Shaping a minibinder against a PIN domain-containing protein

The surface we are looking at belongs to a PIN domain-containing protein from Gammaproteobacteria. It is built mostly from helices, and it offers an aromatic patch, a stretch of aliphatic side chains and a scattering of charges. An 85-residue minibinder covers it with its second and third helices. Nothing here rests on a binding experiment: every structure and every outcome is a computed prediction.

Here is the target: MDGIDTSVLIRYLVKDDLSQYQQALTLLKALPKIYLSPIVLVETAWVLSHFYKVKADKQCNKLRELLCLDCIMTDDRQAVLSAIEDYANGYDFADAMIGHHNTLKKCKTTWTFDRKASKLAEFSRIETPLSS

And here is the starting binder: SRTLADIAREKARQLEREAEGLTTKEKLELLYERSRKLDRAIEDSLRANGRDPDKRFGEILAAFKLFMKLAGEISDRVAAAERAQ

Modelled complex:
């Protein structure tokens, strides 16, 4: 099983370099299984937002279509789809991925200081501030 | 000893220094390069402390989230400064 990094995935999703898009497409068609790590997925969403200015709803459409490809492998497809729906609902995608990944690893909750992250069902907020 | 968050902050500061004066395309290429260096630095730190990176993936992802957050804040400050001239 092979993996791809963020640079390859971005060329495939954005198609801003037709030669590299065709190379990425050829790779996706030739390989029976391609692994996408949570790091690659989170970095891809960030790059789409900050460099390409793609809004979250359009990112989610692209990611859902990507996960429909039979060759695409993730640690847990349903966990990734759930994080995509959290992102579509206005939650931070990295937070959603962290929360669902930790739940996949049987964490009862993910503790956070981040008020926004704590609104996700997988998180719990630390209420006692640290001294520093 | 250094936390994974400390490593992420260091790599973000390095990115800030190196990104000064670069075009958007050059910043993106630098981001990919520094992201790979962060991944290796995290793996080396975990193994040096007797920890298996495969069992610590949630911590690794949190460090990457911090790195990307800081990189975004730096990019926003640079863009705002350029517009103010």
């Amino acid at each position: 099983m092979d993996g791809i990094d963020t640079s390859v995935l971005i060329r495939y999703l954005v198609k801003d370099d037709l030669s590299q898009y065709q190379q990425a497409l050829t790779l996706l068609k030739a390989l029976p299984k391609i692994y996408l790590s949570p790091i690659v997925l989170v970095e891809t969403a960030w790059v789409l937002s900050h460099f390409y200015k793609v809004k979250a709803d359009k990112q989610c459409n692209k990611l859902r279509e990507l996960l429909c490809l039979d060759c695409i492998m993730t640690d847990d497809r349903q966990a990734v789809l759930s994080a995509i729906e959290d992102y579509a609902n206005g939650y931070d995608f990295a937070d959603a991925m962290i929360g669902h990944h930790n739940t996949l690893k049987k964490c009862k909750t993910t503790w956070t200081f981040d008020r926004k992250a704590s609104k996700l069902a997988e998180f719990s907020r630390i209420e006692t501030p640290l001294s520093s | 000893s250094r936390t994974l968050a400390d490593i992420a902050r260091e790599k973000a500061r390095q990115l800030e220094r190196e990104a000064e004066g670069l075009t958007t395309k050059e910043k993106l290429e630098l981001l990919y390069e520094r992201s790979r260096k962060l991944d290796r630095a995290i793996e080396d730190s975990l193994r040096a402390n007797g920890r298996d990176p495969d069992k610590r993936f949630g911590e690794i992802l949190a460090a990457f989230k911090l790195f990307m957050k800081l990189a975004g804040e730096i990019s926003d400050r640079v863009a705002a400064a350029e517009r103010a001239q």

We compare each variant with the parent sequence, meaning the best design up to that point. Substitutions are always in the binder.

1. We begin with Leu31Ile + Ala71Ile. Leu31, on the second helix, and Ala71, on the third, both rest against the target's Trp46. The variant is a poorer predicted binder, and we keep the starting sequence. No reliable bound structure emerges, so we can only infer that isoleucine, which branches close to the backbone, fits awkwardly beside the tryptophan at one or both positions.

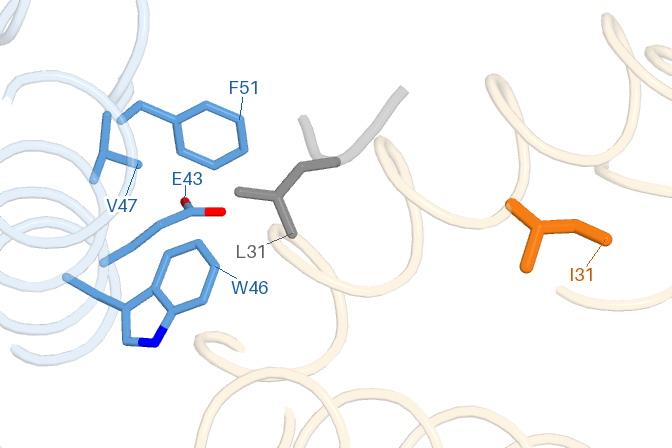
Leu31Ile is laid onto the parent's pose near Glu43, Trp46, Val47 and Phe51, with the old side chain gray, the new one orange and target residues blue. These views use one predicted model apiece and draw its polar contacts as dashes; only those that persist from model to model count as bonds in the text.

2. Met68His changes a third-helix residue that lies against the target's Val42, Glu43 and Trp46 and makes a backbone hydrogen bond to Trp46. The substitution is computed to be strongly favorable, and it enters the parent sequence. His68 gives up Val42 but keeps the other contacts and adds a hydrogen bond to Glu43. The imidazole probably suits this spot because it can both pack beside a tryptophan and partner a carboxylate. Elsewhere, binder Ile60 settles against target Ile39, and binder Lys25 comes close to the like-charged target Arg11.

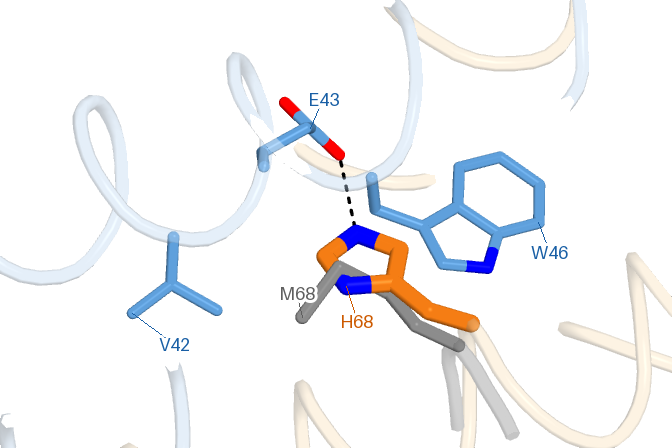
Met68His is shown with target Val42, Glu43 and Trp46.

3. Now take Leu31Tyr + His68Phe. Both old residues touch the target's Trp46, and His68 also hydrogen-bonds to its Glu43. This is a much poorer predicted binder, so the parent sequence stands. Both new rings still reach Trp46, and Phe68 also meets Val42 and Glu43, but it has no side-chain donor for the carboxylate. That loss is a likely cause, although Tyr31 may contribute. The close approach of binder Lys25 to target Arg11 disappears, without rescuing the variant.

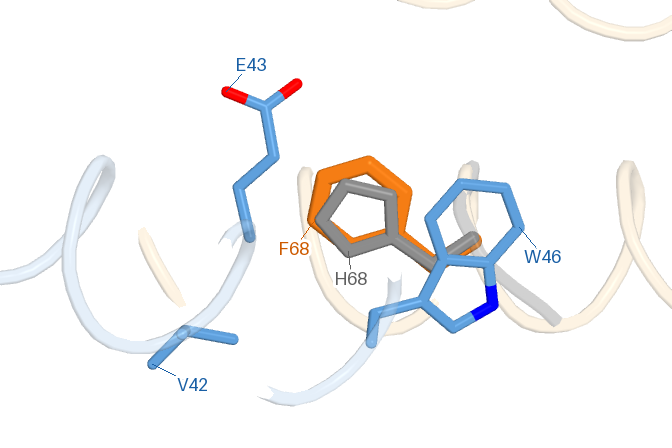
His68Phe appears beside target Val42, Glu43 and Trp46.

4. Ser35Asp + Arg36Lys alters neighbors on the second helix, where Ser35 hydrogen-bonds to target Glu43 and Arg36 forms a salt bridge with target Asp5. The pair is computed to be strongly unfavorable and is dropped. The binder has no dependable placement. Lysine keeps the positive charge, so suspicion falls more on the aspartate, which would face Glu43 with a like charge.

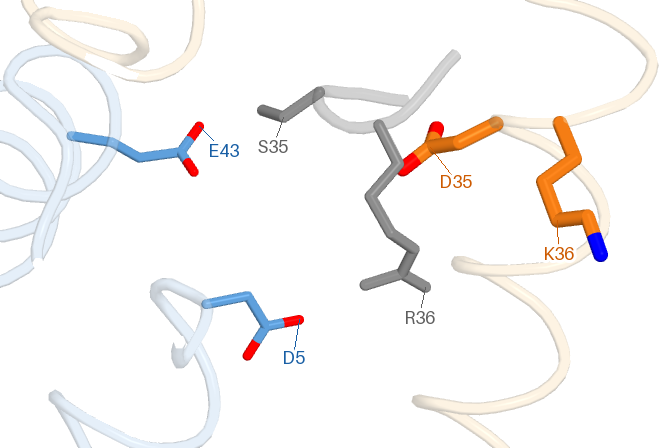
Ser35Asp + Arg36Lys is overlaid on the parent's pose with target Asp5 and Glu43.

5. With Phe57Met + Leu61Tyr we turn to the aliphatic stretch. Both old residues touch the target's Pro38 and Ile39; Phe57 also reaches its His101, and Leu61 its Val42, Met97 and Ile98. We get a far poorer predicted binder and keep neither change. The new contacts are uncertain. A large ring with a polar tip may fit badly in the leucine's nonpolar niche, though this variant cannot separate the two substitutions.

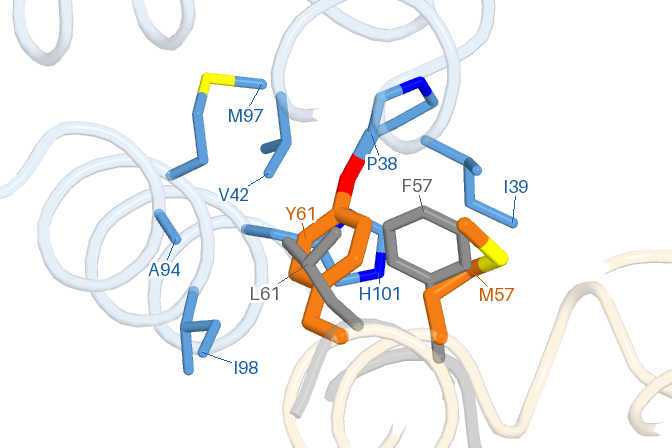
Phe57Met + Leu61Tyr is drawn among target Pro38, Ile39, Val42, Met97, Ile98 and His101.

6. Phe57Leu + His68Val replaces the ring that lies on target Pro38, Ile39 and His101, along with the histidine at target Glu43 and Trp46. Together they are computed to be highly unfavorable, and the parent sequence stays. There is no trustworthy complex to inspect, but a valine side chain cannot hydrogen-bond to Glu43, which plausibly accounts for part of the loss.

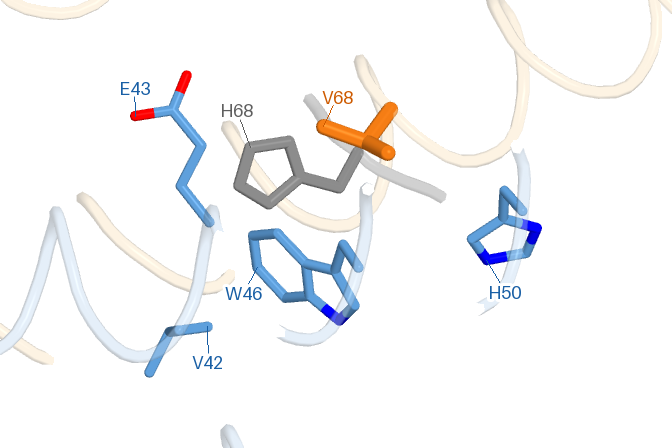
His68Val is shown near target Val42, Glu43, Trp46 and His50.

7. Consider Phe64Ala + Lys65Glu. Phe64 covers the target's Ile39, while Lys65 lies along its Ala94 and Asp95 and forms salt bridges with Asp95 and Asp114. The result is a much poorer predicted binder, which we set aside. Its position on the target is unresolved. Either change could hurt, since alanine removes nonpolar surface and glutamate would bring negative charge to an acidic patch.

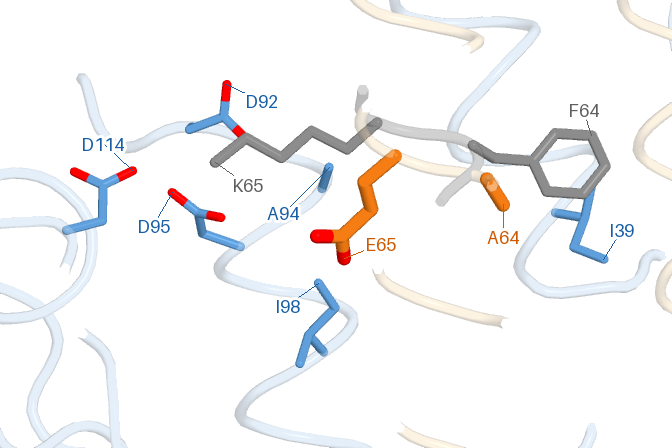
Phe64Ala + Lys65Glu is superimposed on the parent's pose near target Ile39, Asp92, Ala94, Asp95 and Asp114.

8. Gly58Leu adds a side chain where the third helix only grazes the target's Ile98 and Asn102. On its own, this substitution is computed to be strongly unfavorable, so glycine stays. No convincing bound arrangement is found. Perhaps the helix passes too close to the target here to accept a bulky group without shifting.

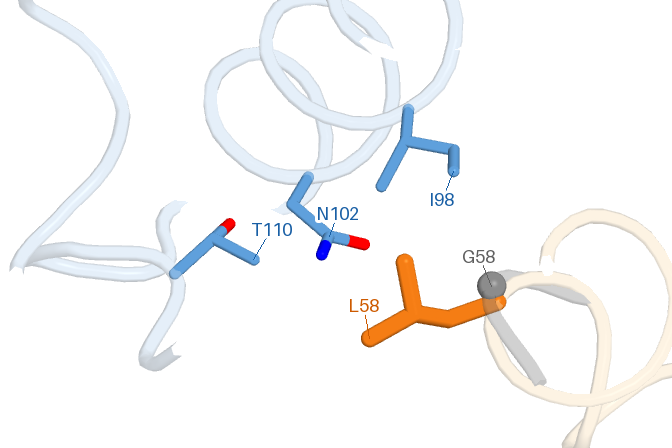
Gly58Leu appears with target Ile98, Asn102 and Thr110.

9. In Tyr32Glu + Phe67Met, the old tyrosine sits against target Thr6 and Ser7, while the phenylalanine has no lasting contact with the target. This variant is a far poorer predicted binder and goes no further. It cannot be placed with confidence. Trading a ring for a carboxylate near the target's acidic residues is probably costly, and replacing Phe67 might disturb the binder's own packing.

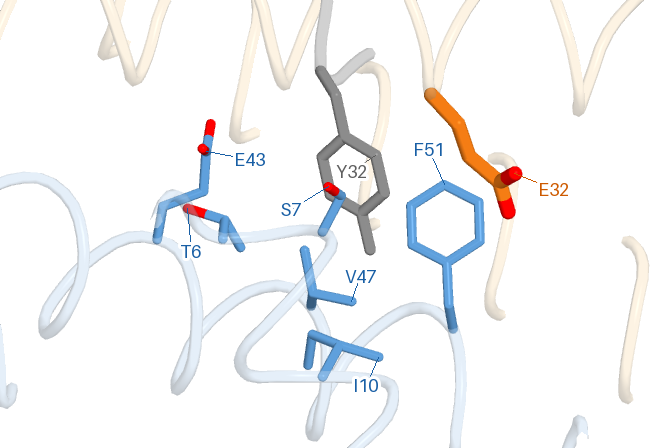
Tyr32Glu is laid onto the parent's pose beside target Thr6, Ser7, Ile10 and Glu43.

10. Next comes Asp39Asn + Leu61Phe. The binder's Asp39 just brushes the target's Ile39, and Leu61 nestles among target Pro38, Ile39, Val42, Met97 and Ile98. The combination is computed to be unfavorable, and we retain the parent sequence. Asn39 still makes only a glancing contact, and Phe61 keeps the leucine's partners except Val42. A flat ring may fill this niche less well than a branched chain. A new salt bridge from binder Glu29 to target Arg11 does not make up the difference.

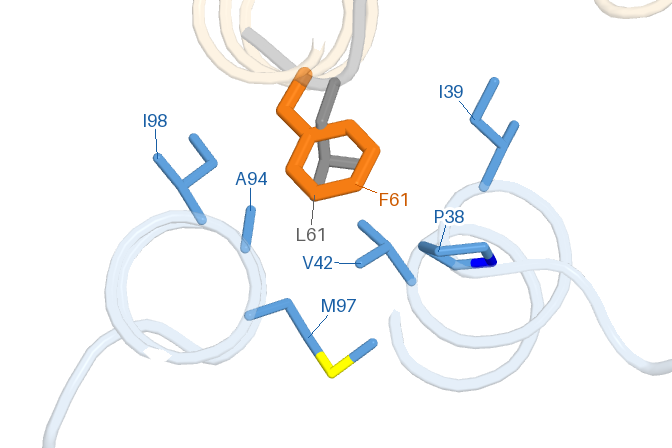
Leu61Phe is drawn with target Pro38, Ile39, Val42, Ala94, Met97 and Ile98.

11. Tyr32Leu + Ser35Tyr changes the ring on target Thr6 and Ser7 and the serine that hydrogen-bonds to target Glu43. Out comes a much poorer predicted binder, and neither substitution is kept. With no clear binding mode, we can only suggest that tyrosine is too long to put its hydroxyl where serine does, and that leucine replaces the ring's packing poorly.

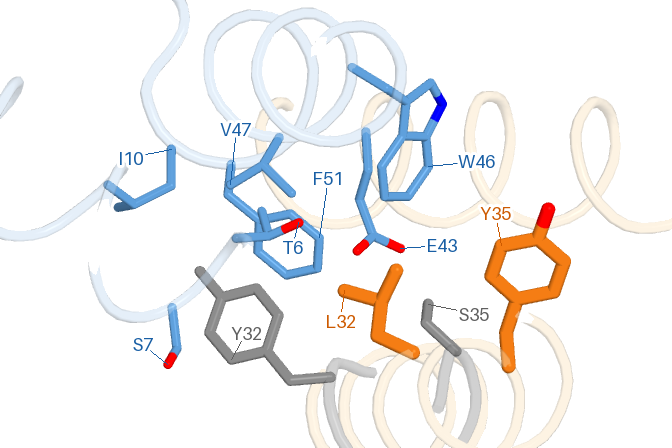
Tyr32Leu + Ser35Tyr is overlaid on the parent's pose near target Thr6, Ser7, Glu43 and Trp46.

12. Lys65Arg + Gly72Pro involves the lysine paired with target Asp95 and Asp114, and a glycine that lightly touches target Trp46 and His50. The pair is computed to be highly unfavorable, leaving the parent sequence unchanged. The modelled complex is too uncertain to read. Arginine preserves the charge, whereas proline lacks the backbone hydrogen a helix needs, so a distorted third helix is the likelier explanation.

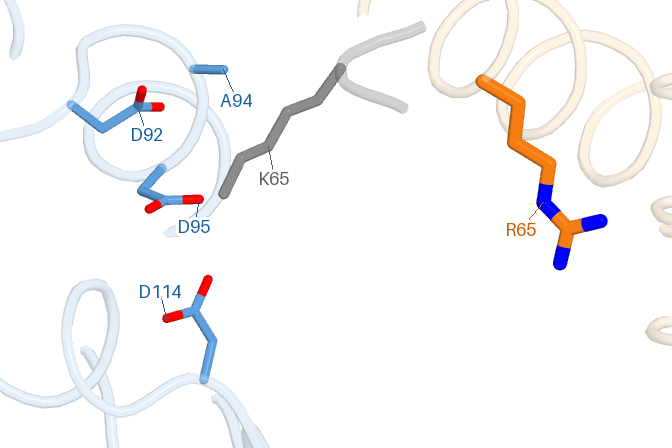
Lys65Arg is superimposed on the parent's pose with target Asp92, Ala94, Asp95 and Asp114.

13. Leu61Gln + Phe67Ile replaces the leucine enclosed by target Pro38, Ile39, Val42, Met97 and Ile98, and a phenylalanine with no consistent target partner. It is a far poorer predicted binder, and we discard it. No reliable placement results. A polar amide would presumably be ill suited to those nonpolar surroundings, though an effect of Ile67 on the fold remains possible.

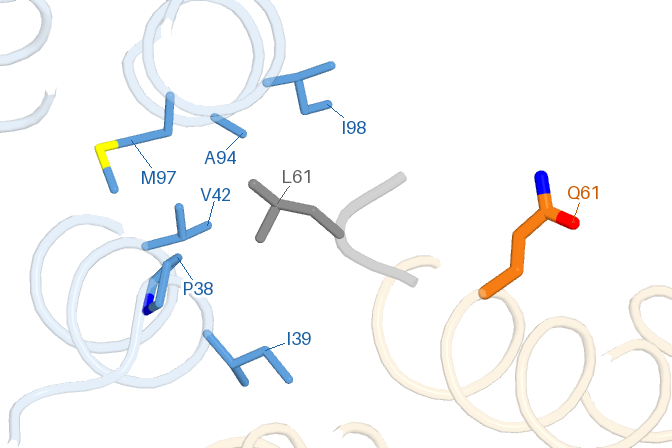
Leu61Gln is laid onto the parent's pose among target Pro38, Ile39, Val42, Met97 and Ile98.

14. Now look at Lys55Glu + Phe57Met. Lys55 makes no sustained contact with the target, and Phe57 lies on its Pro38, Ile39 and His101. This is a much better predicted binder, and both substitutions join His68 in the parent sequence. Glu55 forms a salt bridge with target Lys105, while Met57 rests on Pro38 alone. Binder Lys25 is no longer close to target Arg11, and His68 loses its backbone hydrogen bond to target Trp46. The new charge pair is an appealing explanation, but neither substitution is tested alone. Since methionine is acceptable here, Tyr61 looks the likelier problem in variant 5.

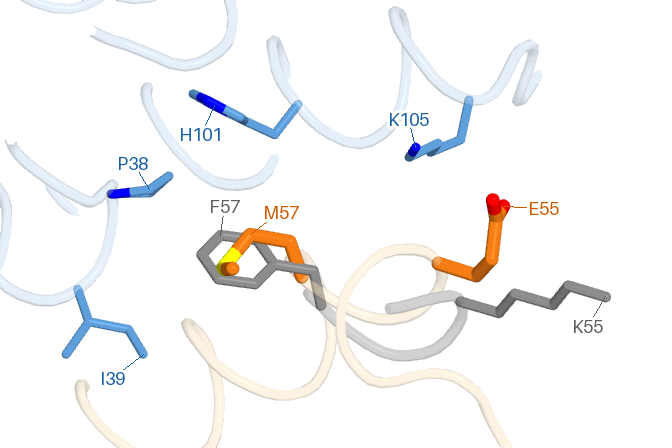
Lys55Glu + Phe57Met is shown with target Pro38, Ile39, His101 and Lys105.

15. Gly58Tyr + Phe64Leu changes the glycine that skims target Ile98 and Asn102 and the ring that covers target Ile39. These substitutions are computed to be strongly unfavorable, and we carry neither forward. The bound geometry is unresolved. Bulk at position 58 is a reasonable suspect, given Gly58Leu, and the smaller side chain at 64 may also sacrifice packing.

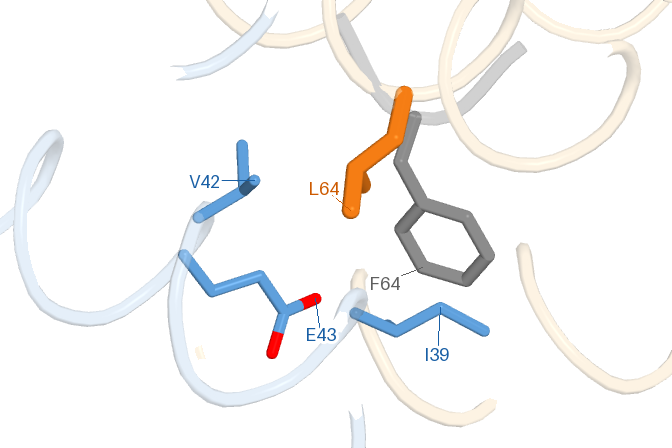
Phe64Leu appears beside target Ile39, Val42 and Glu43.

16. Leu31Phe enlarges a second-helix residue that leans on the target's Trp46. Predicted binding is essentially unchanged, so the parent sequence keeps leucine. Phe31 reaches target Glu43, Val47 and Phe51 as well as Trp46. Binder Met57 picks up target Ile39, and His68 gains target Val42 and recovers its backbone hydrogen bond to Trp46, but binder Leu28 loses Val47. The ring may partly take over its neighbor's surface; otherwise, the contacts do not explain why no benefit appears.

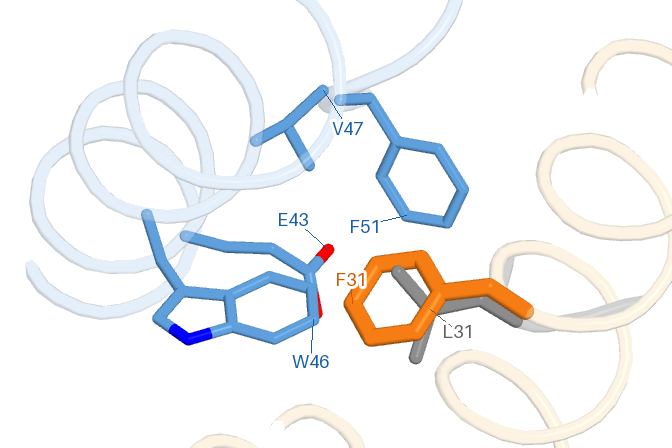
Leu31Phe is drawn with target Glu43, Trp46, Val47 and Phe51.

17. In Tyr32Ala + Gly58Tyr, the old tyrosine lies against target Thr6 and Ser7, and the glycine scarcely meets target Ile98 and Asn102. The variant is a much poorer predicted binder and is not kept. Ala32 only grazes target Asp5, Ser7 and Glu43. Tyr58 does find room against Asn102, but contacts shift elsewhere. Binder Thr24 takes over target Tyr52 from Leu28, binder Lys25 meets target Arg11 and pairs with Asp17, and Glu55 loses its bridge to target Lys105. Lost packing at 32 and displacement by the ring at 58 could both contribute.

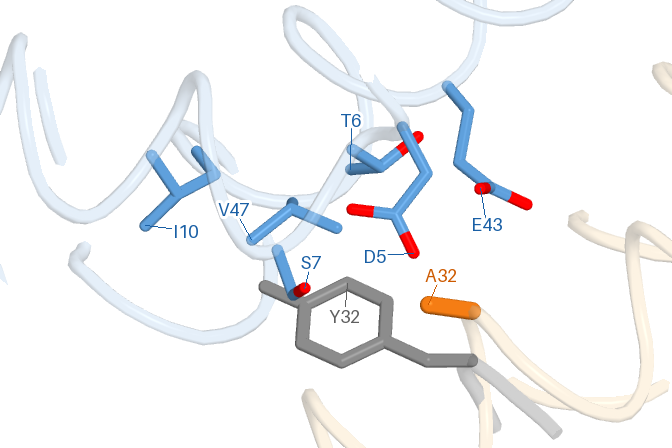
Tyr32Ala is shown near target Asp5, Thr6, Ser7 and Glu43.

18. Lys27Phe + Asp39Gln changes two second-helix residues in faint contact with the target, Lys27 at its Phe51 and Asp39 at its Ile39. The pair is computed to be favorable and enters the parent sequence. Phe27 now lies against Phe51, Gln39 rests on Ile39, and binder Ser75 also reaches Phe51. An aromatic partner for the ring and a longer, uncharged chain beside the isoleucine both make chemical sense, but we cannot divide the credit.

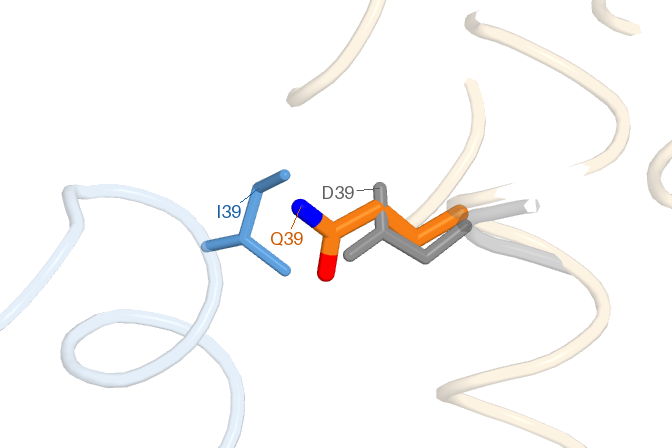
Binder substitution Asp39Gln is shown beside target Ile39.

That leaves Lys27Phe + Asp39Gln + Lys55Glu + Phe57Met + Met68His as the best design overall. It is a far better predicted binder than the start, and its interface is modelled with confidence.

Here is its sequence: SRTLADIAREKARQLEREAEGLTTKEFLELLYERSRKLQRAIEDSLRANGRDPDERMGEILAAFKLFHKLAGEISDRVAAAERAQ

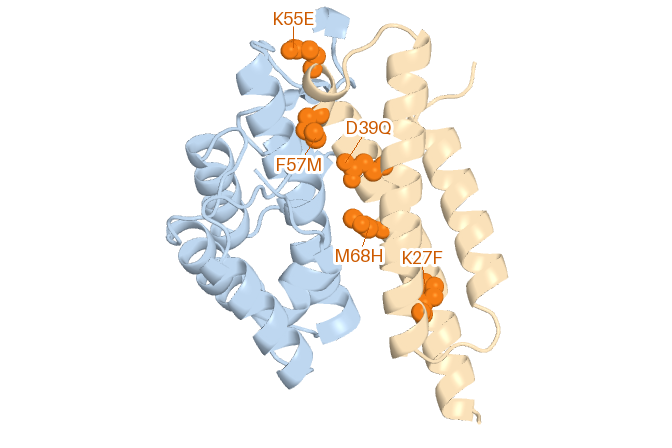
The whole final complex shows the target in pale blue and the binder in pale orange, with side chains that differ from the start as orange spheres.

So what does this target want? The predictions favor nonpolar cover over two patches. Around the target's Trp46, Val47, Phe51 and Tyr52, that cover comes from binder Thr24, Phe27, Leu28, Leu31 and Ala71. Around its Pro38, Ile39, Val42, Met97 and Ile98, it centers on a leucine at binder position 61, supported by Met57, Ile60, Phe64 and the neutral Gln39. Binder Tyr32 supplies a ring against target Thr6 and Ser7.

The predictions also favor matched polar partners. Target Glu43 takes hydrogen bonds from a small serine at 35 and a histidine at 68, and Met68His is the only gain traced to a single substitution. Binder Lys65 offers positive charge to target Asp95 and Asp114, while binder Glu55 and Glu29 offer negative charge to target Lys105 and Arg11. Binder Ser75 and the backbone at Gly72 hydrogen-bond to target His50.

As for what to avoid, the most direct predicted warning is against bulk at Gly58. Paired substitutions argue more tentatively against acids at binder positions 32, 35 and 65, aromatic or polar replacements for Leu61, smaller residues at 32 and 64, a nonpolar residue at 68, and proline within the third helix. And as Leu31Phe shows, touching more of the target does not by itself make a better predicted binder.